The binder covers a largely aromatic surface on a polysaccharide deacetylase family protein from Bacteroidota. A helix near the target's N-terminus and several neighbouring loops present tryptophan, phenylalanine and leucine side chains, with arginines along one edge.

The target sequence is: MWYWVKTSRFVRWLFPHFVWKMPAGERLVYLTFDDGPIPGVTDWVLEQLEQFQAKATFFCIGENVNRHRTVYDKIRAQGHSIGNHTQTHANGWKTDSSEYIQEFEDCQAQLDTKTTLFRPPYGKIRRSQRKQLEKLGTRIIMWDVLSADFDTQISPENCLENVLNNIEDGSIVIFHDSLKAEKNLRYALPRTLEFLQQKGFKAVALTQTCS

The starting design, a helical minibinder of 94 residues, is: MTAEERLQARKEELLDIMFEVFMQGGGFSKEMRDFVSVLERASETDDEDVNDEFASEMIEEVKDDPEITEEFSEEELRAIFRAMIREARAERRR

Modelled complex:
Amino acid sequence: MWYWVKTSRFVRWLFPHFVWKMPAGERLVYLTFDDGPIPGVTDWVLEQLEQFQAKATFFCIGENVNRHRTVYDKIRAQGHSIGNHTQTHANGWKTDSSEYIQEFEDCQAQLDTKTTLFRPPYGKIRRSQRKQLEKLGTRIIMWDVLSADFDTQISPENCLENVLNNIEDGSIVIFHDSLKAEKNLRYALPRTLEFLQQKGFKAVALTQTCS
Amino acid sequence: MTAEERLQARKEELLDIMFEVFMQGGGFSKEMRDFVSVLERASETDDEDVNDEFASEMIEEVKDDPEITEEFSEEELRAIFRAMIREARAERRR
């Protein structure tokens, strides 16, 4: 499997229906976490964010919210933003559009809040699915920097380098608060937060008004 | 609909298909990287005489995908890609 760590500005220009990066000018970085909440892992992420007075955005799987409501409630209580990541982590390319929208709606019900933020699992979404979500007032959030923390074939140090070498003012950075990513995440996240502090960046959550 | 509006509509359709074809495994395919690399190189010059060569390189990156080649002729792809090259030059100046 092959992937880019840094999203090209031309990709952002080619596919403007998606949010890849936030406007520069305020030295803000947007850390995002997919696939949670997971007890132990998500809890630890929340502790790290609190230690650095950082806020972030969590794209939650609806099934995990249902199973781990207490951890989910912590995310909200600590003032982080919530995004929708489908009910069962559905692959949009393997799911017909009506079923995909049902996945979205089932997750919305679990979140017990109306979020406008959505990230497709695997980054995979069909044109018809995108258009239907847009009609529902949903913004589709991609990324500028991929940590690749889910990749068990790279070292924790390489995961960190993916992030530190590519962060810019306005970057949306993707991590995963999942068991698969935990080893790389536990190494990369604290060191990323320290780097942001040293460089004068502020880690903030995405808001419902992404433009 | 004007010819320009028709070309723009076909470009948007092509880009939607390319997004589906080129997004693999939570990231971009090698073909997408190479396509974007050609477009970036093309945008670094104002020489209109080389547009057709760059368009040919861009066609090479999509030629093996039947969802694209069955829907778009080479002549149509060339017209779209030449327009994209000019647009990319304008975008680089922003």
């Amino acid at each position: 499997m092959w992937y880019w760590v840094k999203t090209s500005r031309f990709v952002r220009w080619l596919f403007p229906h998606f949010v890849w990066k936030m406007p520069a000018g305020e030295r803000l970085v947007y850390l995002t976490f997919d696939d949670g909440p997971i007890p132990g892992v998500t809890d630890w992420v929340l502790e790290q964010l609190e230690q650095f007075q950082a806020k972030a955005t969590f794209f939650c799987i609806g099934e995990n919210v249902n199973r781990h409501r207490t951890v989910y409630d912590k995310i909200r209580a600590q003032g982080h933003s919530i995004g929708n990541h489908t009910q069962t982590h559905a692959n949009g390319w393997k799911t017909d559009s009506s079923e995909y929208i049902q996945e979205f709606e089932d997750c919305q019900a679990q979140l017990d809040t109306k979020t406008t933020l959505f990230r497709p699992p695997y980054g995979k979404i069909r044109r018809s699915q995108r258009k239907q979500l847009e009609k529902l007032g949903t913004r589709i959030i991609m990324w500028d920097v991929l940590s690749a923390d889910f990749d068990t074939q790279i070292s924790p140090e390489n995961c960190l380098e993916n992030v530190l070498n590519n962060i810019e003012d306005g970057s949306i950075v993707i991590f995963h608060d999942s068991l698969k990513a935990e080893k790389n995440l536990r190494y990369a996240l604290p060191r990323t937060l320290e780097f942001l502090q040293q460089k004068g960046f502020k880690a903030v959550a995405l808001t419902q008004t992404c433009s | 609909m004007t010819a320009e509006e028709r070309l723009q509509a076909r470009k948007e359709e092509l880009l939607d298909i390319m997004f589906e074809v080129f997004m693999q495994g939570g990231g971009f395919s090698k073909e997408m990287r190479d396509f974007v690399s050609v477009l970036e190189r093309a945008s670094e010059t104002d020489d209109e005489d080389v547009n057709d060569e760059f368009a040919s390189e861009m066609i090479e990156e999509v030629k093996d995908d039947p969802e694209i080649t069955e829907e778009f002729s080479e002549e149509e792809l060339r017209a779209i890609f030449r327009a994209m090259i000019r647009e990319a030059r304008a975008e680089r100046r922003r």

All structures and changes in binding described here are computed predictions, not laboratory measurements. Each trial makes one or more substitutions in the parent, meaning the best binder so far, and is judged against it.

The first trial is Lys30Arg, and the prediction is that binding stays about level. Lys30, in the binder's second helix, has no lasting contact with the target, and the arginine only grazes target Trp2. Exchanging one positive side chain for another at the margin seems to matter little, and the starting design remains the parent.

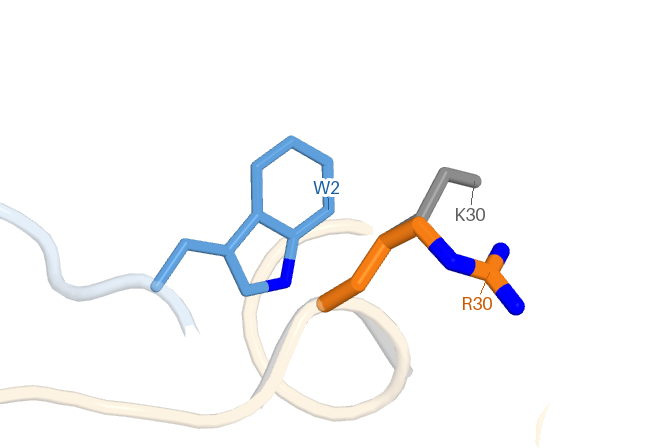
Lys30Arg beside target Trp2, with the old side chain in gray, the new one in orange and target residues in blue, as in all the close-ups. Dashes in these pictures mark polar contacts in a single prediction; the text goes by what most predictions agree on, which may be fewer bonds.

Compared with the parent, a variant combining Glu20Phe, Met32Trp and Ala88Pro ranks far lower in predicted binding. In the parent, Glu20 of the first helix lies against target Trp93 and Arg126 and hydrogen-bonds to the backbone of Arg127. Binder Met32 meets target Phe15, and binder Ala88 meets target Phe10 and Trp13. The variant cannot be placed reliably, so its contacts are unknown. A lost hydrogen bond, an oversized ring or a proline disrupting the fifth helix could each contribute.

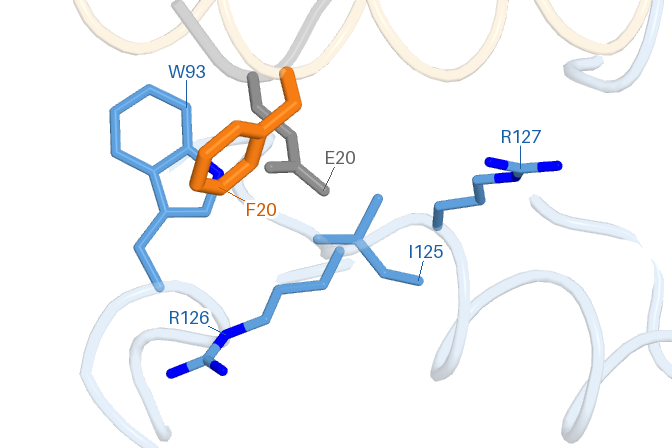
Glu20Phe with target Trp93, Ile125, Arg126 and Arg127.

The model estimates that Asp16Leu diminishes binding. Asp16, in the first helix, forms salt bridges with target Arg127 and Arg130. Leucine still rests against Arg127 but has no charge to pair with either arginine. New nonpolar contacts elsewhere apparently fail to compensate, and the substitution is not kept.

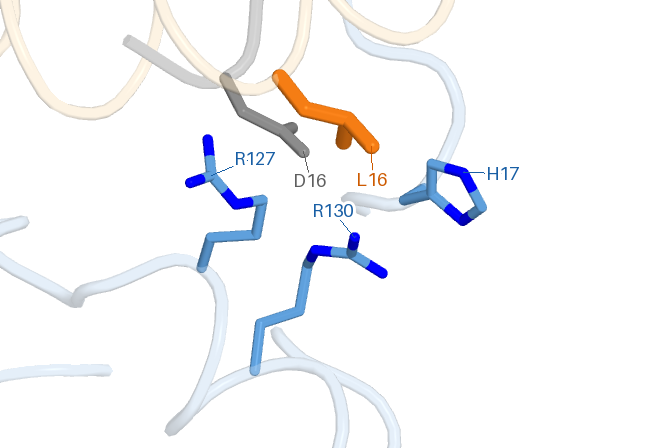
Asp16Leu with target His17, Arg127 and Arg130.

According to the model, Gly26Tyr likely enhances binding by a large margin. Gly26, in the loop after the binder's first helix, offers only a backbone hydrogen bond to target Tyr122. The tyrosine settles among target Tyr122, Trp143, Leu146 and Phe150 and hydrogen-bonds to His176, while its backbone now pairs with that of target Trp4. A ring with a polar tip plausibly suits this hydrophobic recess, which glycine leaves unfilled. Although binder Asp16 loses its salt bridge to target Arg127, the variant becomes the parent.

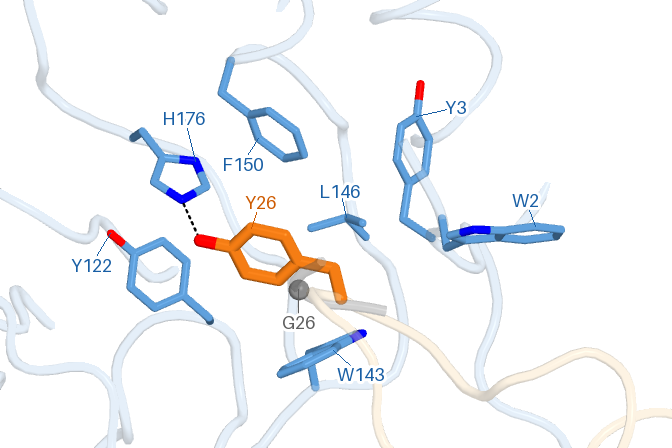
Gly26Tyr with target Trp2, Tyr122, Trp143, Leu146, Phe150 and His176.

Next comes Phe28Ala, with essentially no predicted change in binding. Phe28, in the same binder loop, touches target Trp4, Val11 and Phe15, whereas alanine reaches only Trp4. Binder Met23 leaves target Gly123 and Trp143 for Trp4 and Phe15, which may make up for the missing ring. The parent retains Phe28.

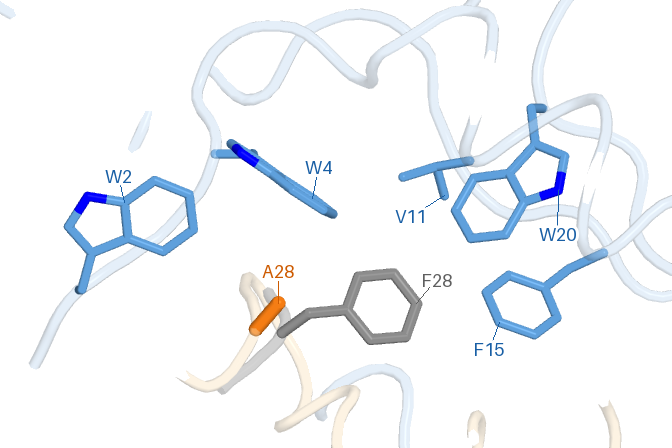
Phe28Ala with target Trp2, Trp4, Val11, Phe15 and Trp20.

For Leu15Gly, the prediction is that binding goes down. From the binder's first helix, Leu15 sits against target Leu14 and Phe15, which glycine scarcely reaches. Binder Glu20 also loses its hydrogen bond to the target backbone. Removing the side chain probably costs both hydrophobic burial and helix stability, and Leu15 stays.

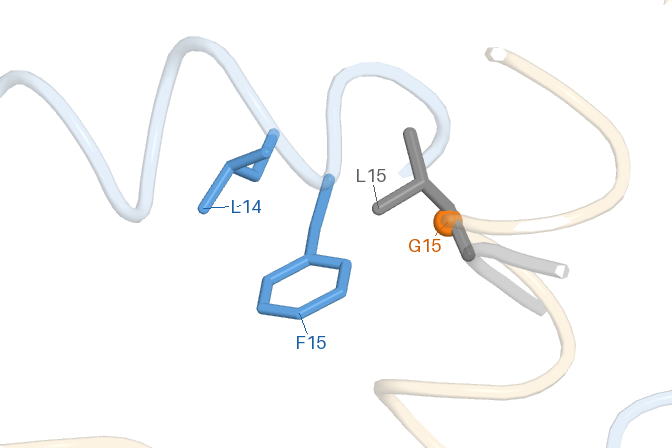
Leu15Gly with target Leu14 and Phe15.

Set against the parent, the combination of Met32Phe, Val38Ala and Met84Ile ranks lower in predicted binding. Phe32 meets target Phe15 as the methionine does, and Ile84, in the fifth helix, makes firmer contact with target Trp13. Position 38, in the second helix, has no persistent target contact with either side chain. Binder Leu15 loses its contact with target Phe15, but the contacts do not reveal which substitution is responsible. The set is discarded.

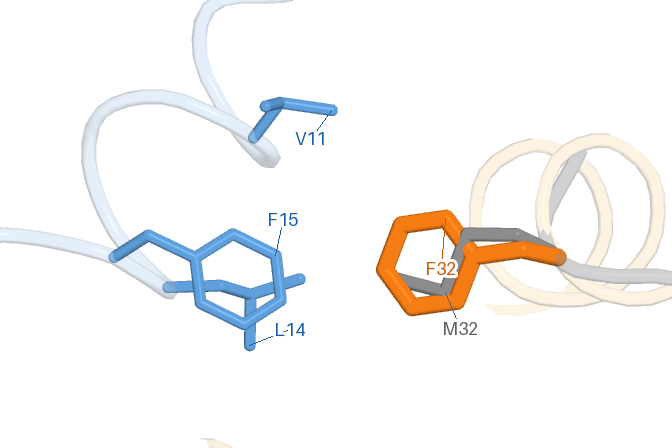
Met32Phe with target Val11, Leu14 and Phe15.

By the model's estimate, Asp16Trp weakens binding. The indole spreads across target Phe18, Arg127 and Arg130, but the salt bridge to Arg130 disappears, as does the backbone hydrogen bond between binder Tyr26 and target Trp4. Since leucine also does worse here, negative charge appears to be worth more than added nonpolar surface. Asp16 is retained.

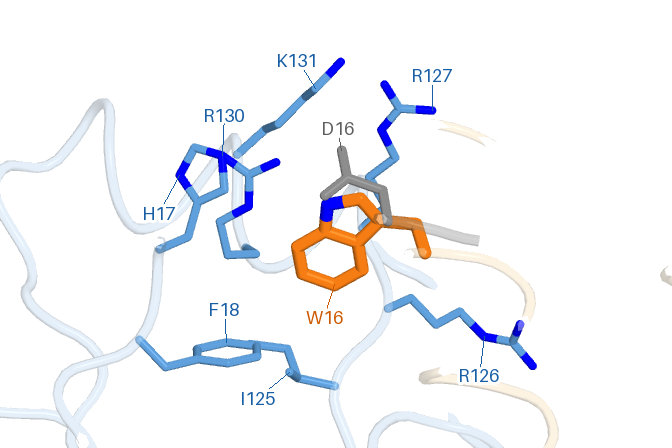
Asp16Trp with target His17, Phe18, Arg127, Arg130 and Lys131.

The model suggests that Met32Phe, Met84Ile and Arg92Ala together likely improve binding. Again Phe32 lies against target Phe15, and Ile84 engages target Trp13, where methionine only brushes Trp13 and Leu14. Ala92, in the fifth helix, lightly touches target Arg9, so removing the binder's arginine may relieve repulsion between like charges. The earlier combination shares the first two substitutions, which means that keeping Val38, removing Arg92 or both account for the difference. No single substitution can be credited, and all three pass into the new parent.

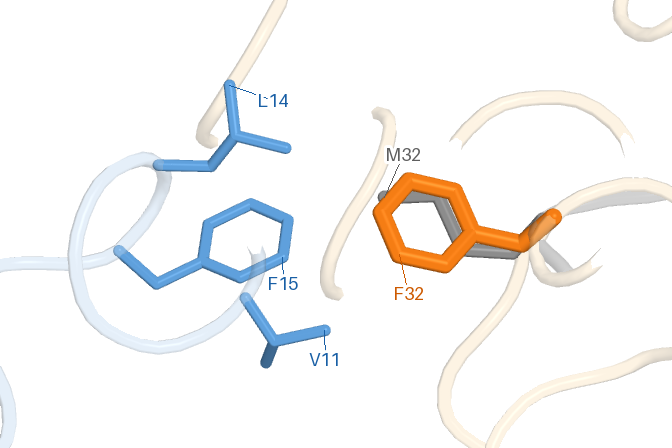
Met32Phe with target Val11, Leu14 and Phe15.

Glu20Leu, Glu87Ile and Glu91Thr, made together, give a much poorer predicted binder. In the parent, Glu20 hydrogen-bonds to the backbone of target Arg127, while Glu87 and Glu91 of the fifth helix lie along target Trp13. The model finds no dependable arrangement for the variant. Stripping negative charge from a binder that faces several arginines may be unfavorable, but the individual effects cannot be separated, and the glutamates stay.

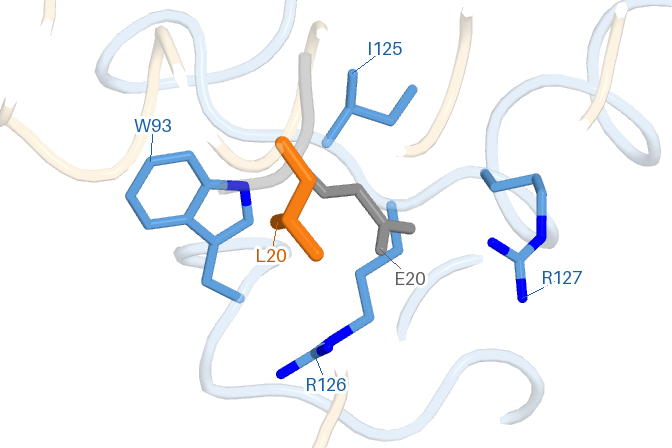
Glu20Leu with target Trp93, Ile125, Arg126 and Arg127.

The forecast for Phe32Tyr is a steep fall in binding. The ring still meets target Phe15, while binder Arg33 loses contact with target Trp4 and binder Met23 gains it. These small shifts do not explain so large an effect. One possibility is that the added hydroxyl is buried among nonpolar side chains without a hydrogen-bonding partner. The parent keeps Phe32.

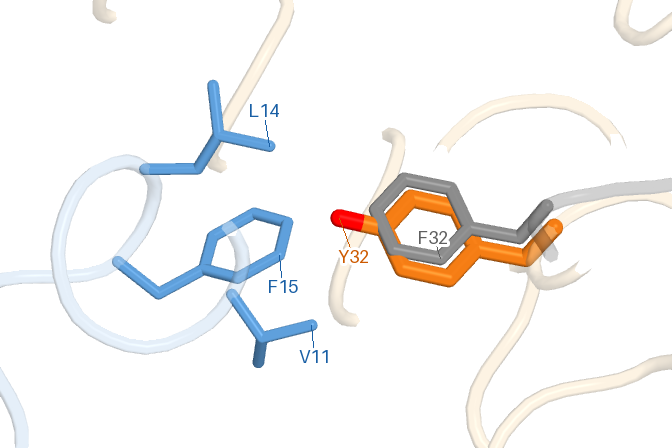
Phe32Tyr with target Val11, Leu14 and Phe15.

Measured against the present parent in the model, Phe28Ala ranks about equally for predicted binding. Alanine preserves the contact with target Trp4 and gives up Val11, Phe15 and Trp20. This time binder Met23 gains no new partners, so its earlier rearrangement cannot be the whole reason for the tolerance. The ring seems to contribute less than its contacts suggest, though the parent is left unchanged.

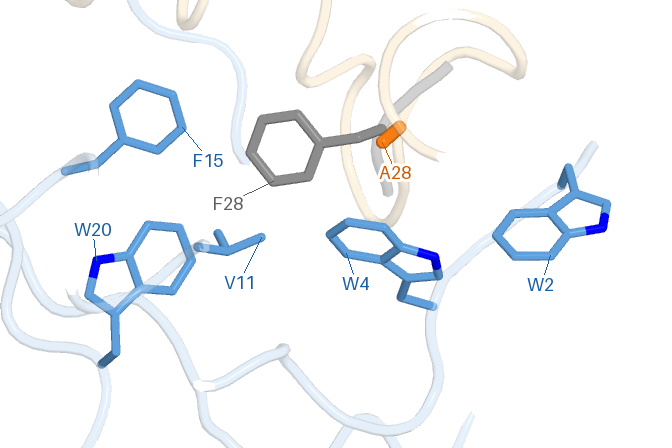
Phe28Ala with target Trp2, Trp4, Val11, Phe15 and Trp20.

The model estimates that Phe19Met, Leu39Val and Ile84Thr jointly cause a large loss of binding. Phe19, in the first helix, nestles among target Phe15, Phe18, Trp20 and Met142, and methionine no longer reaches Met142. In the second helix, Val39 keeps target Phe10 but loses Leu14. Thr84 still meets target Trp13, with a more polar side chain, and binder Glu20 loses its hydrogen bond. Thinner hydrophobic packing at several sites is a reasonable explanation, and none of the three is adopted.

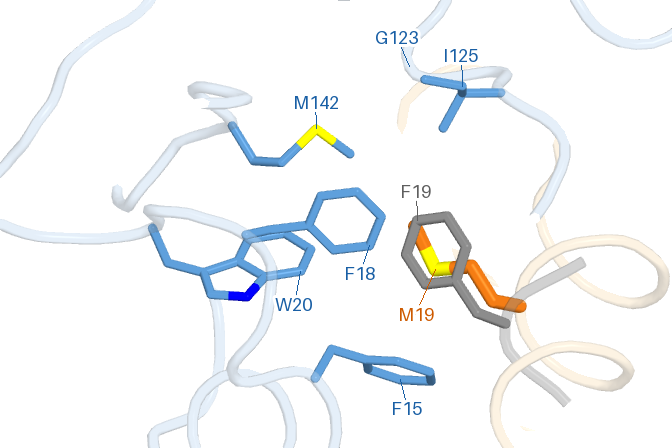
Phe19Met with target Phe15, Phe18, Trp20, Gly123, Ile125 and Met142.

Judging from the model, Glu20Tyr likely reduces binding. Tyrosine stays against target Arg126 but gives up Trp93, Arg127 and the hydrogen bond to the Arg127 backbone. Because this substitution is made alone, it supports the inference that a flexible carboxylate suits this basic loop better than a ring does. Glu20 remains.

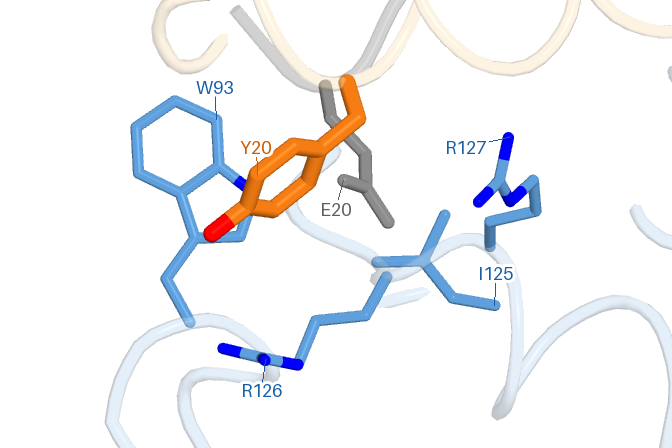
Glu20Tyr with target Trp93, Ile125, Arg126 and Arg127.

The following trial joins Tyr26Arg, Phe28Trp and Phe32Asn, yielding a far weaker binder by prediction. Arg26 makes no sustained target contact, forfeiting the tyrosine's packing and its hydrogen bonds to target Trp4 and His176. Trp28 keeps target Val11 but exchanges Trp4, Phe15 and Trp20 for Trp2, and Asn32 lets go of target Phe15. Charged and polar side chains at positions 26 and 32 probably fit poorly in these hydrophobic sites, although the blame cannot be apportioned. The parent stands.

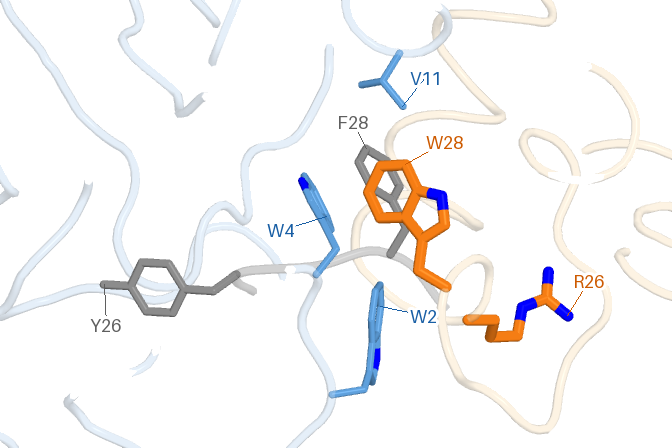
Tyr26Arg and Phe28Trp with target Trp2, Trp4 and Val11, the old binder superimposed on the new pose.

With Leu15Tyr, Glu20Ala and Phe32Leu, predicted binding is sharply down. The binder shifts on the target: Tyr15 trades target Leu14 for Arg127 while keeping Phe15, Ala20 touches only Trp93, and Leu32 moves from Phe15 to Trp4. Binder Glu12 gains salt bridges to target Arg127 and Lys131, but Asp16 loses its bridge to Arg130 and Tyr26 its backbone bond to Trp4. The new ion pairs apparently cannot replace the original fit, and the variant is set aside.

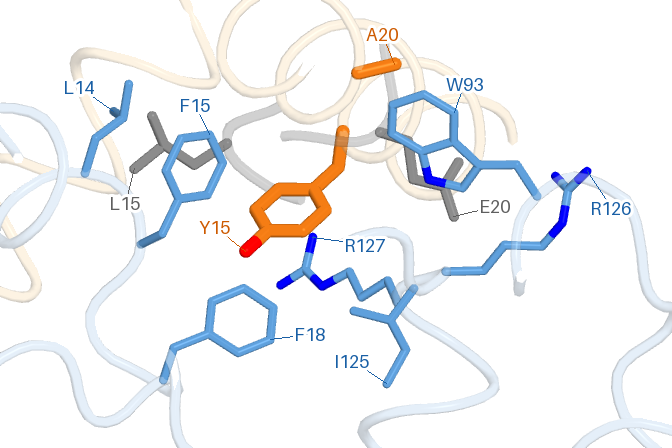
Glu20Ala and Leu15Tyr with target Leu14, Phe15, Phe18, Trp93, Arg126 and Arg127.

The best design overall therefore carries Gly26Tyr, Met32Phe, Met84Ile and Arg92Ala. Its interface is modelled with confidence, and its predicted binding is far better than that of the starting design.

Its sequence is: MTAEERLQARKEELLDIMFEVFMQGYGFSKEFRDFVSVLERASETDDEDVNDEFASEMIEEVKDDPEITEEFSEEELRAIFRAIIREARAEARR

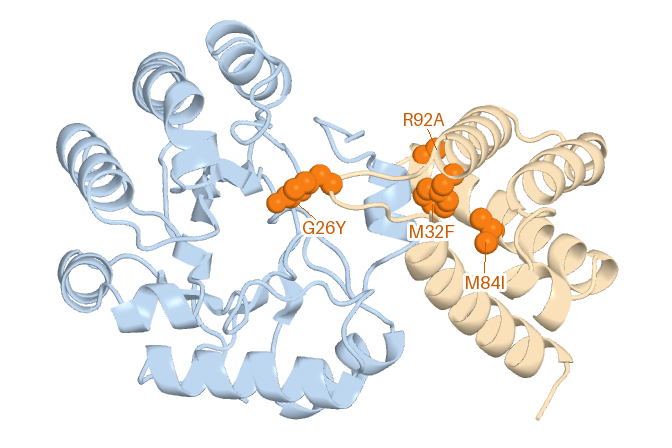
The final complex, with the target in pale blue, the binder in pale orange and the side chains that differ from the start as orange spheres.

The predictions favor a binder that fills this target's aromatic surface and brings acidic side chains to its basic edge. The clearest gain comes from tyrosine at binder position 26, with its ring among target Trp143, Leu146 and Phe150 and a hydrogen bond to His176. Around target Leu14 and Phe15, the preferred binder residues are nonpolar: Leu15, Phe32 and, on the evidence of combined substitutions, Phe19 and Leu39. Binder Ile84 covers target Trp13 alongside Glu87, Ala88 and Glu91, though its own contribution, like that of Ala92, is not isolated. At the edge, the model favors binder Asp16 paired with target Arg130, and binder Glu20 bonded to the backbone of target Arg127.

Binder position 30 tolerates arginine and position 28 tolerates alanine, with little predicted effect. The changes to avoid are hydrophobic replacements for the acids at 16 and 20, glycine at 15 and tyrosine at 32. Proline in the fifth helix and arginine at 26 are also suspect, although each appears only in combination with other substitutions.